# Fitting a minibinder to a phosphatase-like protein

How can a helical binder hold a surface that mixes charged side chains, hydrophobic patches and exposed loop backbone? Covering nonpolar atoms is favourable, but burying polar ones without a partner has a cost. That is the problem this site poses on the dual specificity protein phosphatase-like protein from Tepidiforma.

Target sequence: MLEDSSLEHLPPVLRPRASLVLPGGAIPYIHTSIWMGGAHTLQGETIHPAAISASWLVDCAGEMPGTYRAAAAAHLSCVFADLEARFLPSRHILPVVDRLTEAVIDPGAAPPAVYIMCSHGMNRSGLVTGLLLRRLGFAADEAIARIRAARRGALSNDSFVDLIRRA

Starting binder, 89 residues: MSEKDKKKLKGFNSYETFKNAIRAFRVLLYLYEKKKKKKFKKILKNLKEMVKIFEIIKKIKKGDKESKEFLKIMKEMLKILEKLKKEME

Structure prediction before any mutation:
């Protein structure tokens, strides 16, 4: 069982951080706040144990601490490499995006937040966040712009950007 | 115009509401493709409420060409979606 005090012993630089991409309720049918971040980054807000326990965690790099994985209301593994899109296991990624879409639009099932996390919170988490925004009805350029506004340097992998555009 | 209507209009942005309607339309096409009838109906209700707000605005701010064009497009989207709804029944 995860104890809140065990997470509070970590130095801030070792605590995962995230940035808000879309507030829940900003769009009437999207009930979940969508956060994007990384396990090894100084950009964003520290994810505290109280926030994670009611939230869904999407783990795109397999680097989230075990205490976070155990504490989250749901942990969705979506691990893939930050490589060219032709090497991606799309059969692995797209079902996670579909599951996220179904959850955030359902007022009875929507968590208060979803945290889409990779190592640095730039490319892998950016791809999954971008695909989710596309499923939620955002145009490609709008989804990309929102992600880049939320995290400086995000979506530097042109291959992932192209996937968001084609979605 | 009632005080209730004034409260509904406070902070209204026609362009942002129209963009939300387009987003809702895309989600509804996805839900139709995935045969998610219950969720389709819920989000269709949200889109209909957006159209109602635009109709109220049209009556109050007569002559706005942009808002009239947005409303026309939104009503065309509803027509398509009602047809898809029937196909799922």
């Amino acid at each position: 069982m995860l104890e809140d005090s065990s997470l509070e012993h970590l130095p801030p630089v070792l605590r995962p951080r995230a940035s808000l991409v879309l507030p829940g309720g900003a769009i009437p049918y999207i009930h979940t706040s969508i956060w994007m971040g990384g396990a090894h980054t100084l950009q964003g807000e520290t994810i505290h144990p109280a926030a994670i326990s009611a939230s869904w965690l999407v783990d795109c790099a397999g680097e989230m601490p075990g205490t976070y994985r155990a504490a989250a209301a749901a942990h969705l593994s979506c691990v893939f490499a930050d490589l060219e899109a032709r090497f991606l296991p799309s059969r692995h990624i797209l079902p996670v995006v579909d599951r996220l879409t179904e959850a955030v639009i359902d007022p009875g099932a929507a968590p208060p937040a979803v945290y889409i996390m990779c190592s640095h919170g730039m490319n892998r988490s950016g791809l999954v966040t971008g695909l989710l925004l596309r499923r939620l009805g955002f145009a490609a350029d709008e989804a990309i712009a929102r992600i880049r506004a939320a995290r400086r340097g995000a979506l530097s992998n042109d291959s992932f950007v192209d996937l968001i555009r084609r979605a | 115009m009632s005080e209730k209507d004034k409260k509904k209009l406070k902070g209204f942005n026609s362009y942002e509401t129209f963009k939300n309607a387009i987003r809702a339309f895309r989600v509804l096409l996805y839900l139709y493709e995935k045969k998610k009838k219950k969720k389709f109906k819920k989000i269709l209700k949200n889109l209909k409420e957006m159209v109602k707000i635009f109709e109220i605005i049209k009556k109050i701010k007569k002559g706005d060409k942009e808002s009239k064009e947005f409303l026309k497009i939104m009503k065309e989207m509803l027509k398509i979606l009602e047809k898809l709804k029937k196909e799922m029944e």

All structures and binding outcomes here come from computation, not experiment. Each round mutates the incumbent, the best design so far, and is judged against it. Mutations are always in the binder, whose second and third helices face the target.

## Round 1

Q: Is the arginine 26 to asparagine variant worth pursuing for binding?

A: No, it is predicted to bind worse. Arg26, on helix 2, hydrogen-bonds to the backbone of target Gly137 and rests against Gly137 and Ala139. Asparagine only grazes Gly137, probably because it is too short. Contacts also shift elsewhere, with helix 2 losing its backbone hydrogen bonds to target Tyr29.

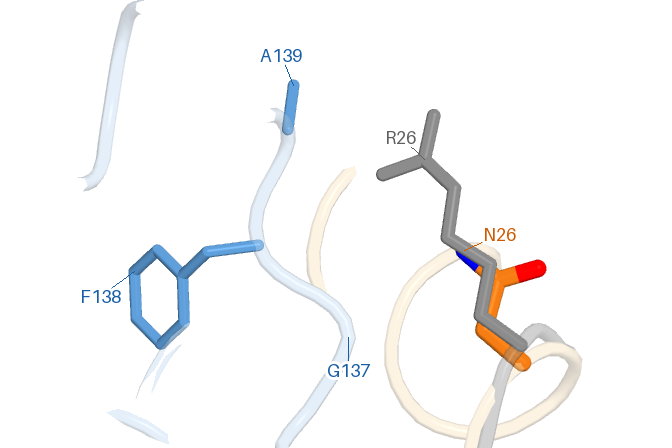
Arginine 26 to asparagine near Gly137 and Ala139, with the old side chain gray, the new one orange and target residues blue. In every panel, a dashed line is a polar contact in that particular model; only those that persist from model to model count as bonds in the text.

## Round 2

Q: Does arginine 23 to serine, with tyrosine 30 to lysine, favour binding or disfavour it?

A: It strongly disfavours predicted binding, and no reliable complex emerges. In the incumbent, Arg23 on helix 2 forms a salt bridge with target Glu142, makes a backbone hydrogen bond to Tyr29, and lies against Ile27, Gly137 and Phe138. Further along that helix, Tyr30 hydrogen-bonds to target Asp98 and touches Arg135. Either mutation could be responsible.

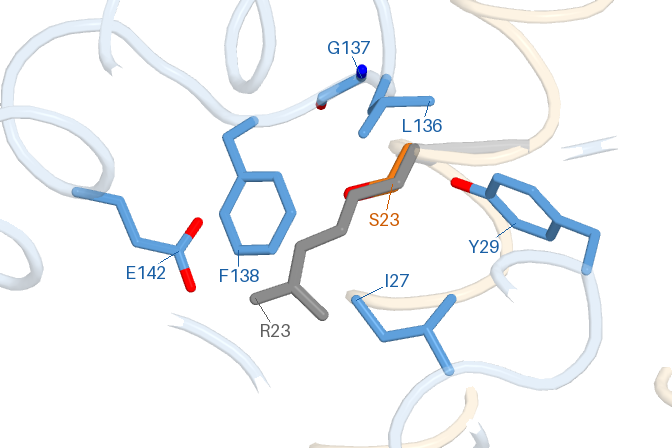
Arginine 23 to serine, overlaid on the incumbent's pose, near target Ile27, Phe138 and Glu142.

## Round 3

Q: What happens to binding if we go with arginine 23 to tyrosine?

A: Predicted binding gets much weaker, and the binder's placement becomes uncertain. Tyrosine offers bulk but no positive charge for target Glu142, and its rigid ring may fit poorly where a flexible chain lay.

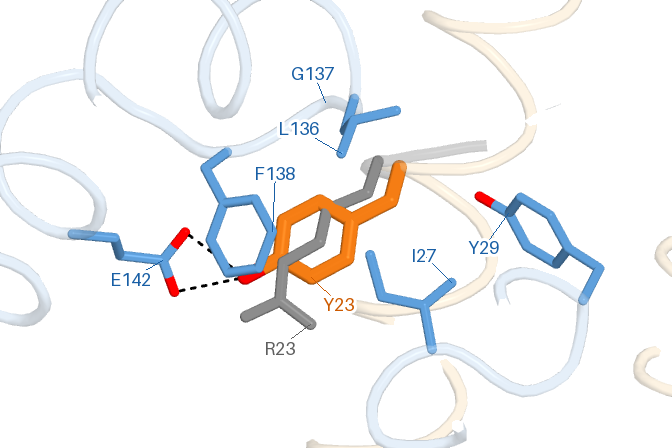
Arginine 23 to tyrosine beside target Ile27, Phe138 and Glu142.

## Round 4

Q: Is lysine 39 to proline, with methionine 50 to leucine, worth pursuing?

A: No, it is predicted to bind far worse, with no dependable pose. Both positions lie on helix 3, where Lys39 pairs with target Glu102 and touches Asp106, and Met50 meets target Pro28. Proline cannot keep the salt bridge and may distort the helix, though leucine could share the blame.

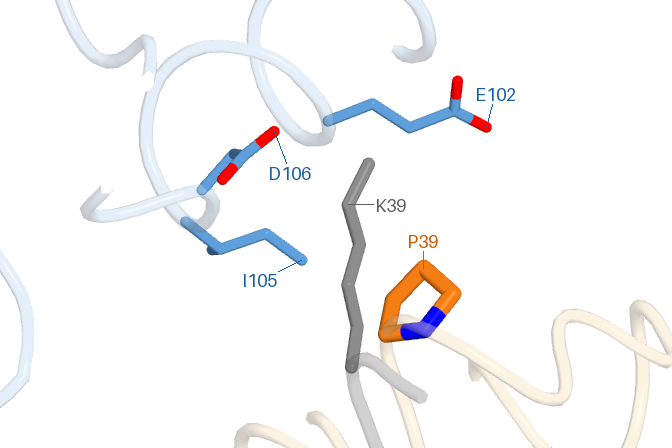
Lysine 39 to proline near target Glu102, Ile105 and Asp106.

## Round 5

Q: Does asparagine 20 to aspartate, with tyrosine 30 to leucine, favour binding?

A: It heavily disfavours it in the model, which cannot settle on a complex. Aspartate puts a charge where Asn20, on helix 2, meets the target's nonpolar Ile27, while leucine removes the ring at position 30. Both are plausible costs.

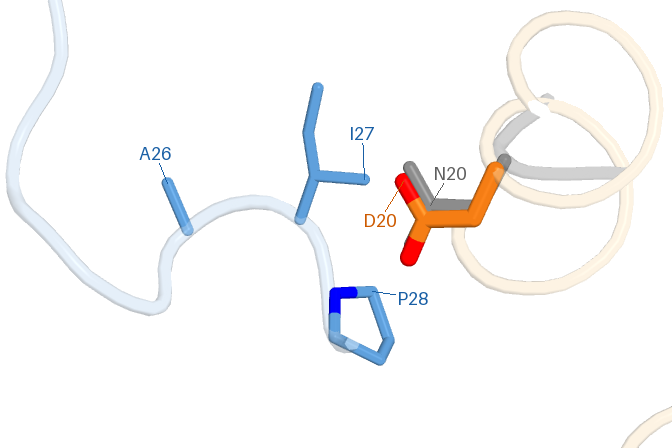
Asparagine 20 to aspartate beside target Ala26, Ile27 and Pro28.

## Round 6

Q: What happens to binding with isoleucine 43 to threonine?

A: Nothing really; predicted binding is roughly unchanged, and the incumbent stays. Ile43, on helix 3, touches target Tyr29 and Ile105, while the smaller threonine keeps only Tyr29. Helix 2 again loses its backbone hydrogen bonds to Tyr29, so that loss alone seems unlikely to explain round 1.

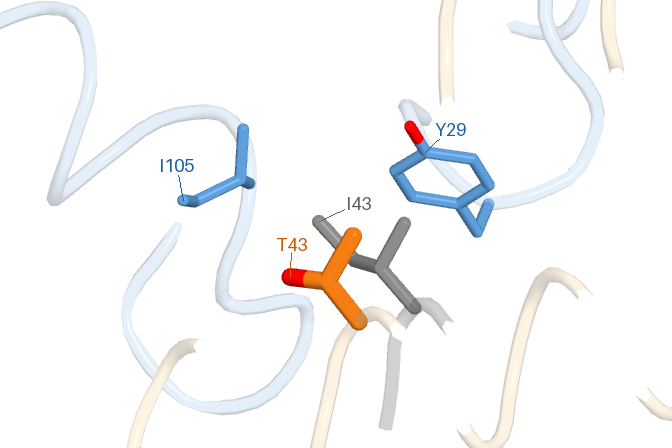
Isoleucine 43 to threonine near target Tyr29 and Ile105.

## Round 7

Q: Is the arginine 26 to alanine variant worth pursuing?

A: No, its computed binding is worse. Like asparagine, alanine hardly reaches target Gly137 and loses both the hydrogen bond and the Ala139 contact. Together these variants suggest that position 26 needs a long hydrogen-bond donor.

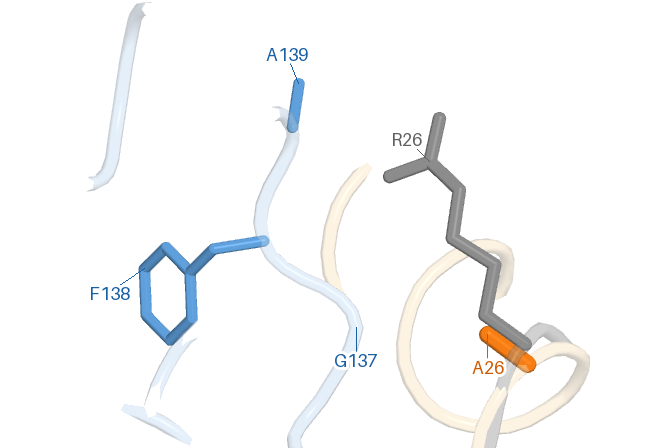
Arginine 26 to alanine beside target Gly137, Phe138 and Ala139.

## Round 8

Q: Does arginine 23 to lysine, with tyrosine 30 to phenylalanine, favour binding or disfavour it?

A: It disfavours predicted binding. Lysine keeps arginine's contacts, including the salt bridge to target Glu142. Phenylalanine lies against target Asp98, Thr101 and Arg135 but cannot hydrogen-bond to Asp98. The cost may come from that missing hydroxyl or from lysine's smaller charged tip.

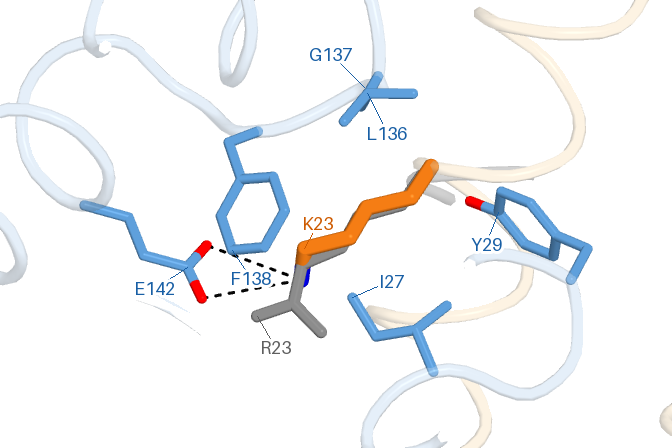
Arginine 23 to lysine near target Ile27, Phe138 and Glu142.

## Round 9

Q: What happens to binding if we go with asparagine 46 to valine?

A: It is predicted to improve, and this variant becomes the incumbent. Asn46, on helix 3, only brushes target Pro28 and Tyr29, and valine only brushes Pro28. Binder Tyr30 gains packing against target Asp98. A nonpolar group may suit the nearby rings, but the contacts explain little.

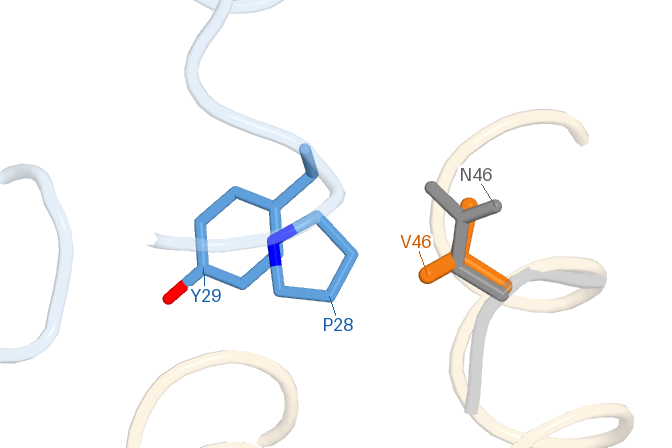
Asparagine 46 to valine beside target Pro28 and Tyr29.

## Round 10

Q: Is lysine 42 to tyrosine, with lysine 62 to glycine, worth pursuing?

A: Yes, it is predicted to bind better, and both mutations carry forward. Lys42, on helix 3, scarcely meets target Asp106, whereas tyrosine hydrogen-bonds to His31 and rests on Pro107. Binder Val46 also settles against target Pro28, while Tyr30 loses packing with Asp98 and Thr101. Position 62, in a loop, has no lasting target contact either way. Tyrosine is therefore the likelier contributor, although it is not tested alone.

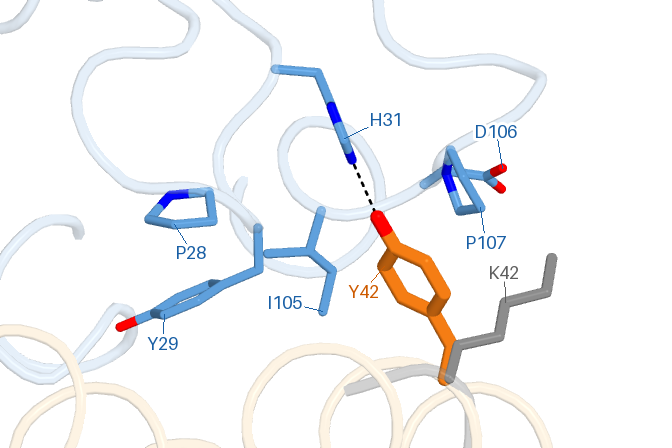
Lysine 42 to tyrosine near target His31, Asp106 and Pro107.

## Round 11

Q: Does arginine 23 to serine, with valine 27 to methionine, favour binding?

A: It sharply disfavours predicted binding, leaving no trustworthy pose. Serine lacks the reach and charge to pair with target Glu142. Methionine may also crowd the spot where Val27, on helix 2, meets target Tyr29 and Leu136.

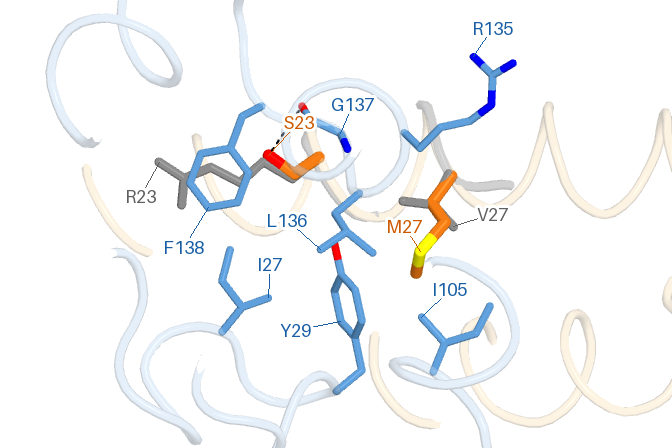
Arginine 23 to serine and valine 27 to methionine near target Tyr29, Leu136 and Phe138.

## Round 12

Q: What happens to binding with tyrosine 30 to tryptophan and lysine 39 to phenylalanine?

A: It improves in the model, and both join the incumbent. Tryptophan gives up the hydrogen bond to target Asp98 but spreads across Asp98, Thr101 and Arg135. Phenylalanine gives up the Glu102 salt bridge but still covers target Glu102, Ile105 and Asp106. Broad rings may repay the lost polar bonds by burying more surface, though neither can be credited alone.

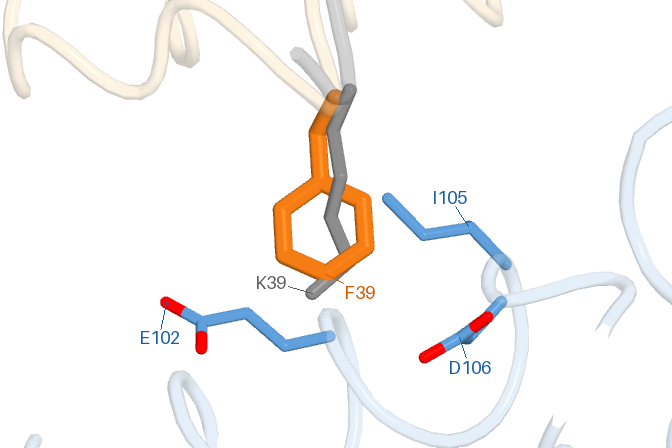
Lysine 39 to phenylalanine beside target Glu102, Ile105 and Asp106.

## Round 13

Q: Is the arginine 23 to glycine variant worth pursuing?

A: No, it is expected to bind far worse, and no convincing complex forms. Glycine has no side chain to offer target Glu142 or Phe138, and it may also loosen helix 2.

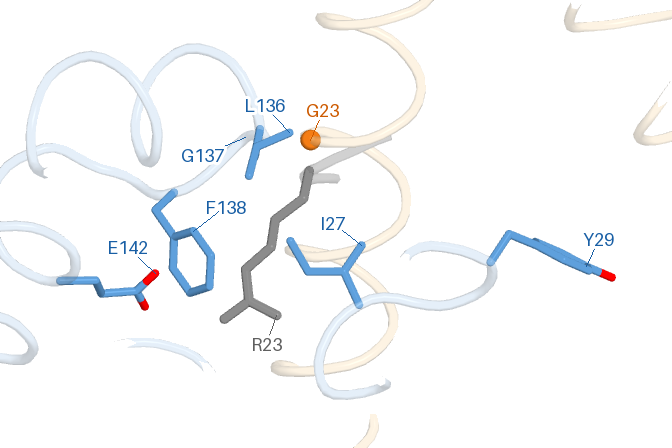
Arginine 23 to glycine near target Ile27, Phe138 and Glu142.

## Round 14

Q: Does arginine 23 to histidine favour binding or disfavour it?

A: It greatly disfavours predicted binding. Histidine keeps the backbone hydrogen bond to target Tyr29 and still touches Gly137 and Phe138. However, it loses Ile27, and the Glu142 salt bridge becomes a hydrogen bond. A shorter, mostly neutral side chain apparently cannot stand in for arginine.

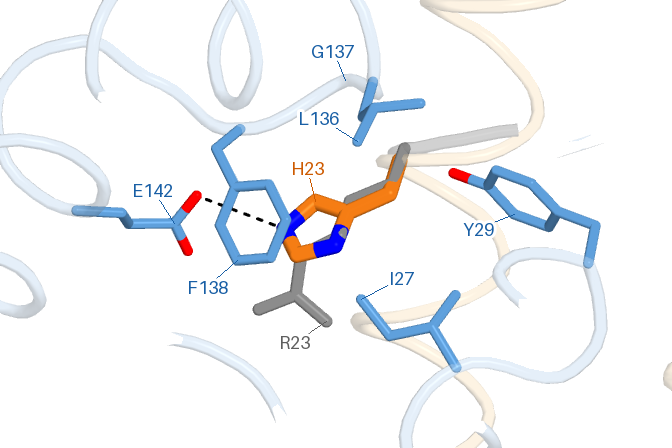
Arginine 23 to histidine beside target Ile27, Gly137, Phe138 and Glu142.

## Round 15

Q: What happens to binding with arginine 23 to glutamine and methionine 50 to phenylalanine?

A: Computed binding gets far weaker, and the pose is unreliable. Glutamine lacks the charge for target Glu142, which fits earlier rounds, but a bulky ring beside target Pro28 could also contribute.

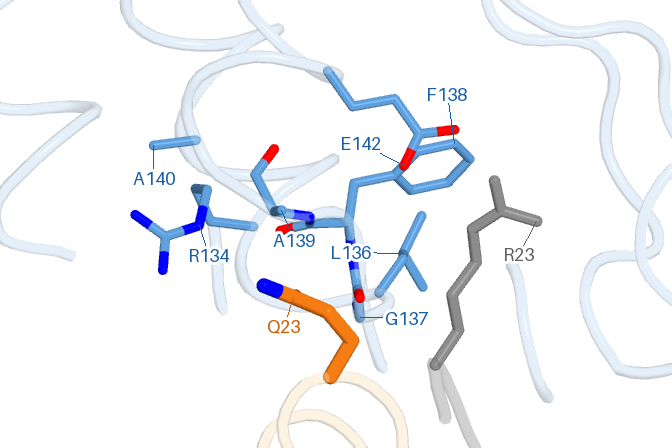
Arginine 23 to glutamine, overlaid on the incumbent's pose, near target Gly137, Phe138 and Glu142.

## Round 16

Q: Is the phenylalanine 39 to histidine variant worth pursuing?

A: Not for binding; the prediction is about the same, so Phe39 stays. Histidine keeps contact with target Glu102 and Ile105, loses Asp106, and adds a hydrogen bond to the Glu102 backbone. Binder Lys38 picks up a salt bridge to target Asp106. These exchanges seem to balance.

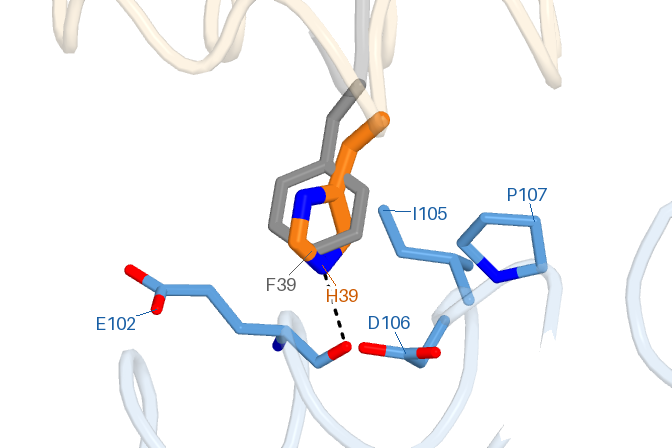
Phenylalanine 39 to histidine near target Glu102, Ile105 and Asp106.

## Round 17

Q: Does asparagine 20 to histidine, with arginine 23 to histidine, favour binding?

A: It strongly disfavours predicted binding, and the binder finds no clear placement. His23 is already very costly alone, so this says little about His20, at the position facing target Ile27.

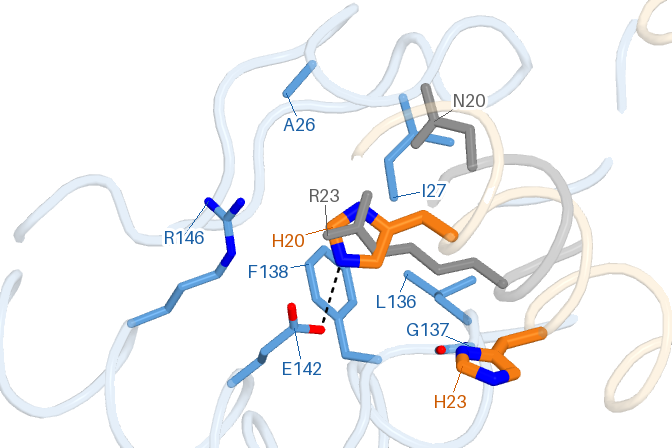
Asparagine 20 to histidine and arginine 23 to histidine near target Ile27, Phe138 and Glu142.

## What this target wants

The best design comes from round 12 and carries Trp30, Phe39, Tyr42, Val46 and Gly62. It is predicted to bind far better than the start, with a confidently modelled interface.

Final binder: MSEKDKKKLKGFNSYETFKNAIRAFRVLLWLYEKKKKKFFKYILKVLKEMVKIFEIIKKIKGGDKESKEFLKIMKEMLKILEKLKKEME

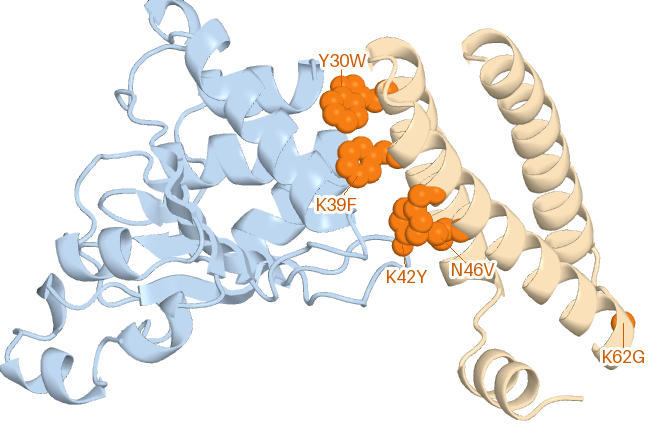
The final complex, with the target pale blue, the binder pale orange and side chains that differ from the start as orange spheres.

On helix 2, the predictions favour arginine at 23, whose charge meets target Glu142 while its chain lies along Ile27 and Phe138. They also favour arginine at 26, reaching the target's Gly137 backbone.

Elsewhere they favour rings, with the caveat that these arrive in paired mutations: tryptophan at 30 across target Asp98, Thr101 and Arg135, phenylalanine at 39 over Glu102 and Ile105, and tyrosine at 42 against His31 and Pro107. Histidine serves about as well at 39. Valine at 46 suits target Pro28 and Tyr29, and position 43 tolerates threonine.

Above all, the predictions argue against uncharged replacements at 23 and short ones at 26. Proline at 39 is also suspect, though it is never tested alone.